User: A lysine on human Mucin-6 (MUC6) sits beside a patch of mostly nonpolar strand residues. What does this site want from my 89-residue minibinder?

Target: GHCSLEGGSFVTTFDARPYRFHGTCTYILLQSPQLPEDGALMAVYDKSGVSHSETSLVAVVYLSRQDKIVISQDEVVTNNGEAKWLPYKTRNITVFRQTSTHLQMATSFGLELVVQLRPIFQAYVTVGPQFRGQTRGLCGNFNGDTTDDFTTSMGIAEGTASLFVDSWRAGNCPAALERETDPCS

Starting binder: DTLRKLARVLYWLAVVLMWEAERAFEAGNFEEAFRLAEEAGELIEYAIKFAEEAIKEGDTDPETEELLKEAEKLAKEVERFIAKVAEEL

Here is the predicted structure of the unmutated complex.
């Protein structure tokens, strides 16, 4: 299964359902019982232009009980808050520079992440077949049916991307200066 | 600027850890909630230190001051959360 985070805020789910959203928050891309240690993949979005409606990916986070990996658009890679140089390896995870413009996080549990650093920060999530029907988050449920890919964190299938995306916010989006708002829904 | 960039990553991670700590608290896992919140607090203190150091070294980017303000606000929220969790331990 393949999920992509491209351009400003374009997403294509594991079931190939495309959508766009605008938000400045951290969102859950993927949760699954197939990820060890309560693992989750998350995406951080921020403003990308003069318009408040223009947002883009600025970081990808893999969070589990053992590893808390951040890969930022500025090529900063950390685990558990400590900067790491590449290649970086744990028991189950390897992060390395795939090309001059791409980083890759490979895992032993069927998750692969490729991050394009330039010209635009983008992410590509690949999961093995064991994840079929067992995912939730912005990448959808991977059940082969696009009609319920917009399933919220409460288990409700929505017809619009905005309600679906809003339900997957992870964190108190910063109550920043008045020009920054909670993510759109 | 390297200091601002690292501070921002540490801040983002602290936000995520606090989200996890709140989820653990809601699930009744108070020891885990406490541990995650303490870790978030440590990351926030480093983020503040690096943002302040960037400003001291001449970083005039308004994003750095905004990050410092947000990190200081989050630090206070973490302190209040830790106190709340400690009542359950």
């Amino acid at each position: 299964g393949h999920c992509s985070l491209e351009g400003g805020s374009f997403v294509t789910t594991f079931d190939a359902r495309p959508y766009r959203f605008h938000g400045t928050c951290t969102y859950i891309l993927l949760q699954s019982p197939q990820l060890p240690e309560d693992g989750a993949l998350m995406a951080v979005y921020d403003k990308s232009g003069v318009s408040h409606s223009e947002t883009s990916l600025v970081a990808v986070v893999y969070l589990s009980r053992q590893d808390k990996i951040v890969i930022s658009q500025d090529e900063v890679v950390t685990n558990n808050g400590e900067a790491k140089w590449l290649p970086y390896k744990t028991r189950n995870i390897t992060v390395f520079r795939q090309t001059s413009t791409h980083l890759q996080m490979a895992t032993s549990f069927g998750l692969e992440l490729v991050v394009q650093l330039r010209p635009i920060f983008q992410a590509y999530v690949t999961v093995g077949p064991q994840f079929r029907g067992q995912t939730r988050g912005l990448c959808g449920n991977f059940n082969g049916d696009t009609t319920d890919d917009f399933t919220t964190s409460m288990g409700i299938a929505e017809g619009t991307a905005s309600l679906f995306v809003d339900s997957w916010r992870a964190g108190n989006c910063p109550a920043a200066l008045e020009r920054e708002t909670d993510p759109c829904s | 600027d390297t200091l601002r960039k690292l501070a921002r990553v540490l801040y983002w991670l602290a936000v995520v850890l606090m989200w996890e700590a709140e989820r653990a608290f809601e699930a009744g896992n108070f020891e885990e909630a406490f541990r995650l919140a303490e870790e978030a607090g440590e990351l926030i203190e480093y983020a503040i230190k690096f943002a302040e150091e960037a400003i001291k070294e001449g970083d005039t980017d308004p994003e750095t001051e905004e990050l410092l303000k947000e990190a200081e606000k989050l630090a206070k929220e973490v302190e209040r959360f830790i106190a709340k969790v400690a009542e359950e331990l």

Reply: That is the target's Lys68, which meets binder Leu17 and Glu39. The binder's first helix lays Val9, Trp12, Val16 and Trp19 across the neighbouring surface. All structures and binding effects here are computed predictions, not experimental findings.

User: In short, what is the expected effect of the binder edits Arg23Tyr and Phe50Leu?

Reply: They are expected to enhance binding greatly. Neither position 23 in the first helix nor position 50 in the second touches the target steadily, before or after, so contacts don't explain the gain. This design becomes the parent, the running best on which edits are made.

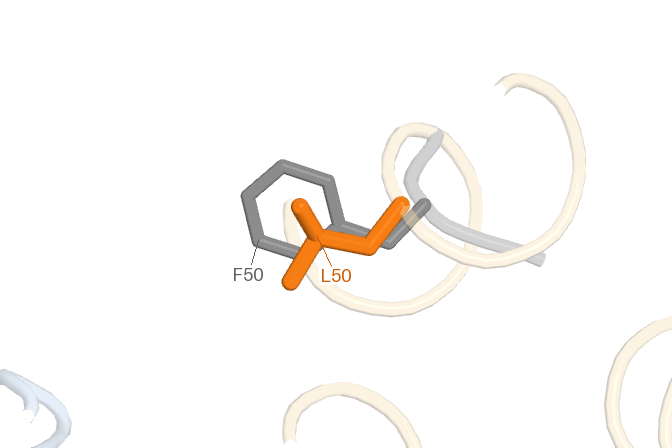
Phe50Leu, with the old side chain gray and the new one orange; target residues, blue in close-ups, are too distant to appear here. Throughout, dashed lines are the polar contacts of just the one model drawn; some don't hold up in repeat predictions, and the text doesn't count them.

User: With Leu13Phe and Tyr23Arg, would you call the binder stronger or weaker?

Reply: Far weaker, by prediction, so the parent stays. In the first helix, Leu13 rests against target Lys68, and phenylalanine also reaches target Asn80 and Gly81. The ring may be too bulky beside that loop, though the edit at 23, still without a lasting contact, could share the blame.

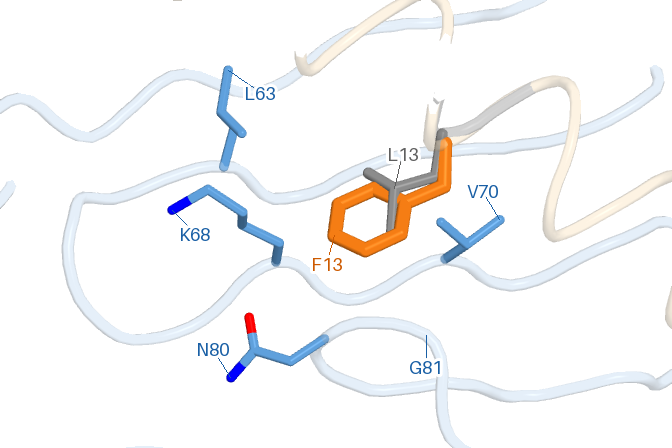
Leu13Phe with target Leu63, Lys68, Val70, Asn80 and Gly81.

User: Sort Trp19His into a bin: stronger binder, weaker binder or no change.

Reply: Much weaker binder, as modelled, and the edit is dropped. The first helix's Trp19 covers target Ile28, Met42, Ala170 and Gly171, while histidine keeps only Ile28 and Ala170. Binder Leu13, Val16 and Leu17 pick up contacts, but these apparently cannot replace a broad, hydrophobic ring.

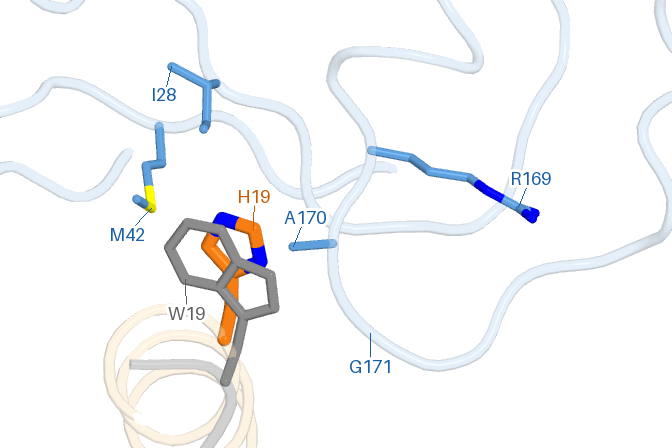
Trp19His with target Ile28, Met42, Arg169, Ala170 and Gly171.

User: What should Tyr23Arg with Leu50Arg do to binding?

Reply: The pair is expected to diminish it, so the parent stands. Neither position engages the target in either form. Arginine might disturb the binder's own packing where leucine sits, but the contacts offer no explanation.

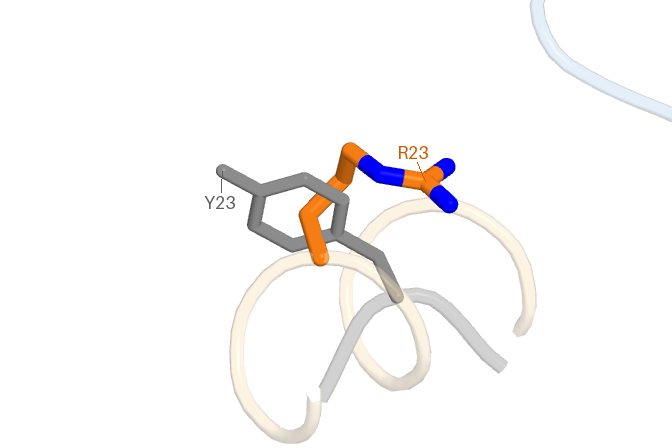
Tyr23Arg, with no target residue near enough to draw.

User: Would Tyr23Arg with Glu77Gln be stronger or weaker?

Reply: Slightly stronger in the predictions. Arg23 just brushes target Gln31, while position 77, in the third helix, loses a marginal contact with target Asn172. Such faint changes single out neither edit. The new parent carries Arg23, Leu50 and Gln77.

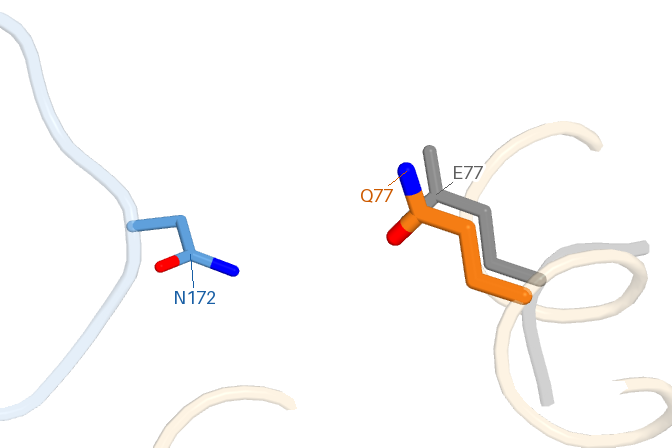
Glu77Gln with target Asn172.

User: Which bin takes Thr2Leu with Gln77Glu?

Reply: No appreciable predicted change, and the parent is kept. At the start of the first helix, leucine grazes target Val76, where threonine has no regular partner. That is probably too little burial to matter. Position 77 stays clear of the target.

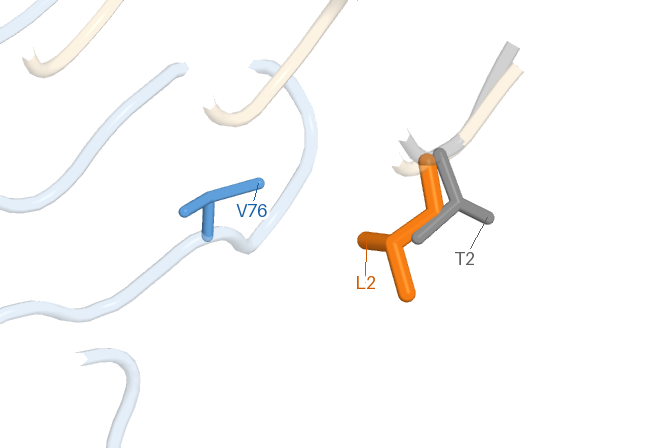
Thr2Leu with target Val76.

User: Briefly, what do you expect from Leu50Trp with Gln77Glu?

Reply: Sharply diminished binding is predicted, so neither is adopted. Unlike leucine, Trp50 reaches the target, hydrogen bonding to its Gly81 backbone, while position 77 remains unengaged. The binder shifts: its Val9 loses target Val76 and Thr78, and its Trp12 loses target Val58. Binder Thr2 and Leu6 gain contacts, but Asp1 nears the like-charged target Asp74. The new bond seems a poor trade for the lost packing.

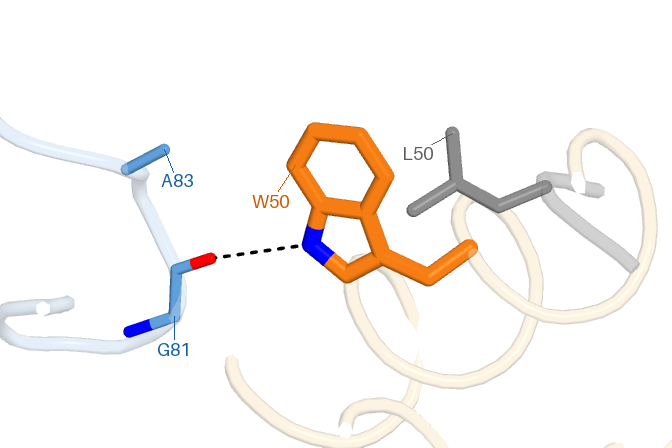
Leu50Trp with target Gly81 and Ala83.

User: If Val15Ile and Gln77Glu are made, is the result stronger or weaker?

Reply: Neither; predicted binding is comparable, and the parent remains. Val15, in the first helix, skims the target loop at Ala170 and Gly171, and isoleucine skims it at Gly171 and Asn172. With position 77 still free, one glancing contact simply replaces another.

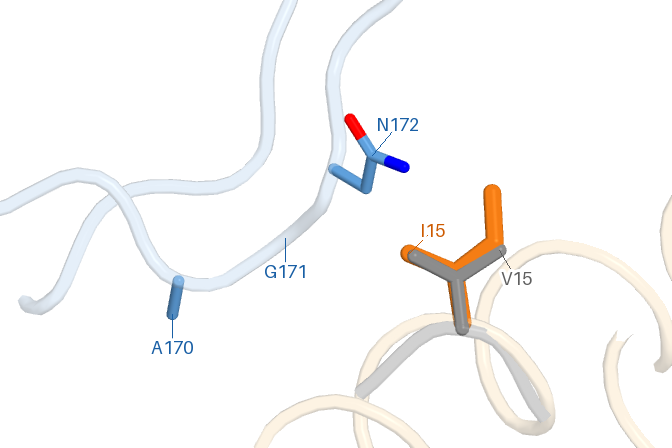
Val15Ile with target Ala170, Gly171 and Asn172.

User: How would you sort Thr2Arg, Val15Ser and Gln77Glu together?

Reply: As a far weaker predicted binder, which is set aside. Arg2 gains a salt bridge to target Glu75, Ser15 hydrogen bonds to the backbone of target Asn172, and Glu77 brushes that asparagine. Binder Lys5 also pairs with target Asp74. However, binder Val9 exchanges target Val76 and Thr78 for Val77, and binder Leu13 leaves target Lys68. The polar links may pull the helix out of its nonpolar seat.

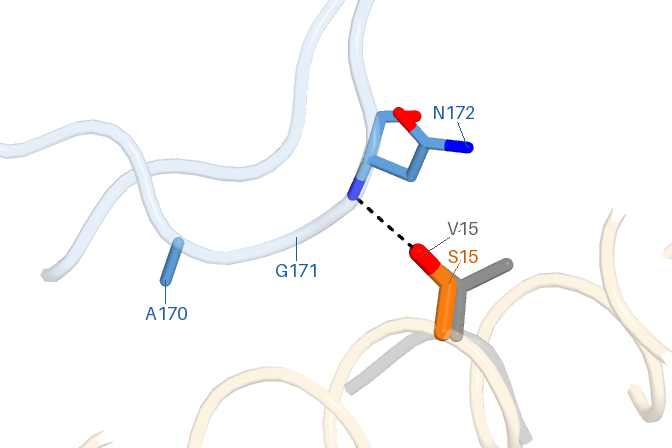
Val15Ser with target Ala170, Gly171 and Asn172.

User: What is the expected effect of just Val15Ser and Gln77Glu?

Reply: They are expected to enhance binding slightly, and both enter the parent. Serine gives up valine's light touch on the target loop, position 77 has no stable partner, and binder Glu20 loses target Leu63, so contacts don't account for the gain. Only Thr2Arg separates this trial from the previous one, which implicates Arg2 in that large loss.

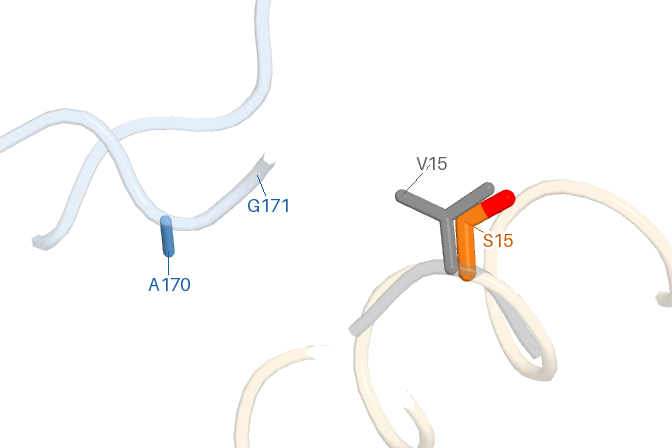
Val15Ser with target Ala170 and Gly171.

User: Stronger or weaker with Ser15Val and Tyr46Phe?

Reply: Weaker, as computed, so the parent holds. Val15 again skims target Ala170 and Gly171, while position 46, in the second helix, loses its hydroxyl and a faint contact with target Gly81. The hydroxyl may help near that loop, but this trial doesn't separate the edits.

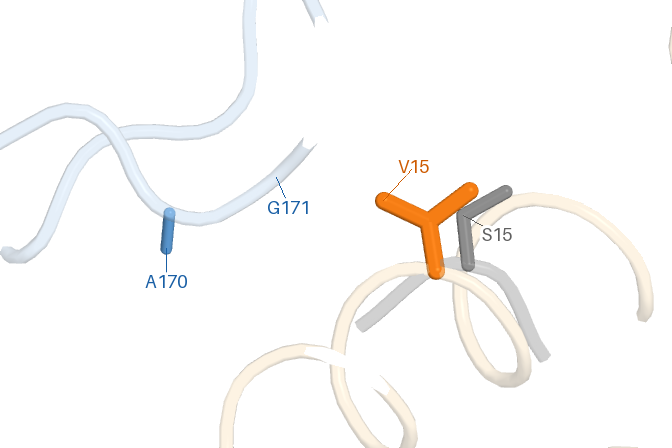
Ser15Val with target Ala170 and Gly171.

User: Where does Val16Glu belong: stronger, weaker or unchanged?

Reply: Predicted to be much weaker, and it is discarded. Val16, midway along the first helix, nestles against target Thr26, Met42 and Leu63. With glutamate, the binder cannot be placed reliably. Burying a charge on this largely nonpolar patch is probably too costly.

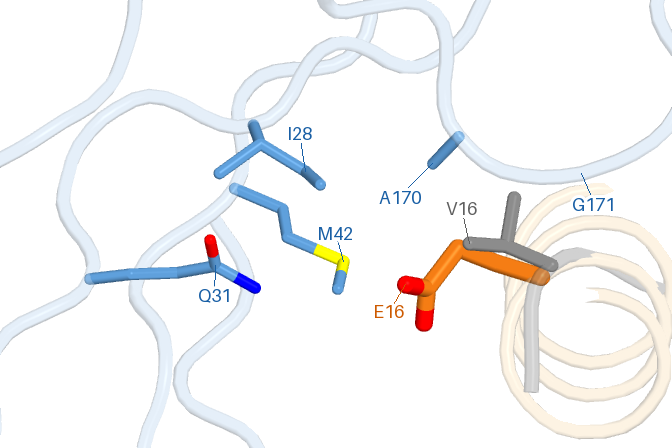
Val16Glu, with the old binder laid onto the new pose, and target Ile28, Gln31, Met42, Ala170 and Gly171.

User: How should Val9Thr with Ser15Val affect binding?

Reply: They are expected to diminish it greatly, leaving the parent in place. Threonine meets the same target residues as Val9, namely Val70, Val76 and Thr78, and position 15 makes no lasting contact either way. The contacts alone don't explain it, but threonine swaps a methyl for a hydroxyl, which may be unfavorable to bury between valines.

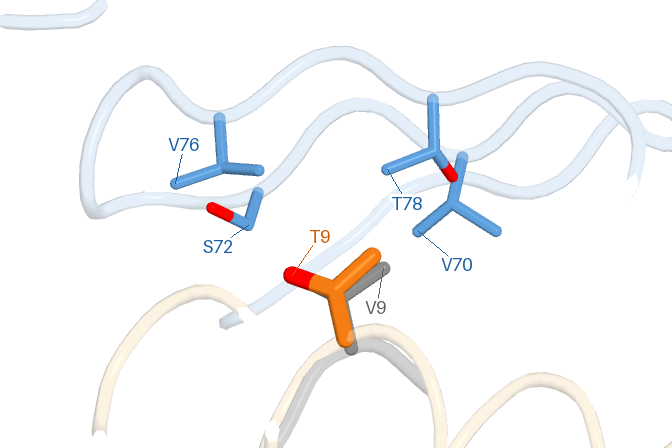
Val9Thr with target Val70, Ser72, Val76 and Thr78.

User: Would you call Val9Leu with Ser15Val stronger or weaker?

Reply: Far weaker in the predictions, so neither carries forward. Leucine keeps target Val70 but trades Val76 and Thr78 for Ser72, while Val15 grazes target Gly171. Leucine is also nonpolar, so shape seems to matter at position 9, although the accompanying edit may contribute.

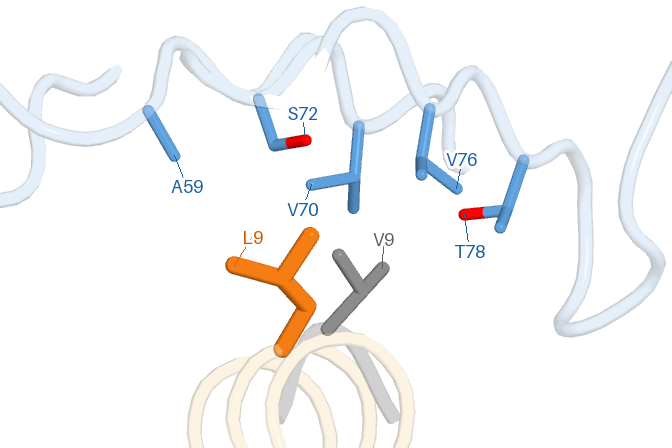
Val9Leu with target Ala59, Val70, Ser72, Val76 and Thr78.

User: Which design is best overall?

Reply: The starting binder plus Val15Ser and Phe50Leu, as positions 23 and 77 are back to their original residues. It is predicted to bind far better than the start, with a confidently modelled interface, although neither changed residue touches the target steadily.

Final binder: DTLRKLARVLYWLASVLMWEAERAFEAGNFEEAFRLAEEAGELIEYAIKLAEEAIKEGDTDPETEELLKEAEKLAKEVERFIAKVAEEL

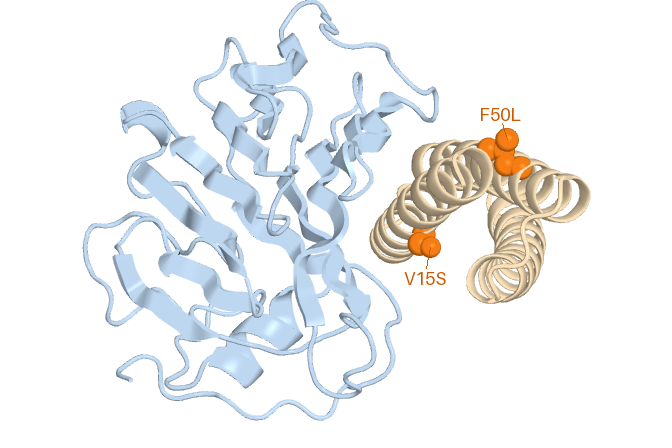
The final complex, with the target pale blue, the binder pale orange and the side chains that differ from the start as orange spheres.

User: So what does this target want from a binder?

Reply: The predictions favor a helix with a closely fitted nonpolar face. That means a small, branched valine at 9 against target Val70, Val76 and Thr78, an uncharged valine at 16 against target Thr26, Met42 and Leu63, and a large tryptophan ring at 19 over target Ala170 and Gly171. Binder Trp12, never varied, covers target Val44, Val58 and Ala59. Binder Leu13 and Leu17 flank the target's Lys68, while binder Glu39 forms a salt bridge with it.

Away from that face, the favored designs have leucine at 50 and, by a slight margin, serine at 15. The predictions argue against glutamate at 16, histidine at 19 and arginine at 2. Less directly, since the edits come in pairs, they disfavor a polar or longer side chain at 9, phenylalanine at 13 or 46, and arginine or tryptophan at 50. They also disfavor new hydrogen bonds or salt bridges that come at the cost of the packing around the binder's Val9.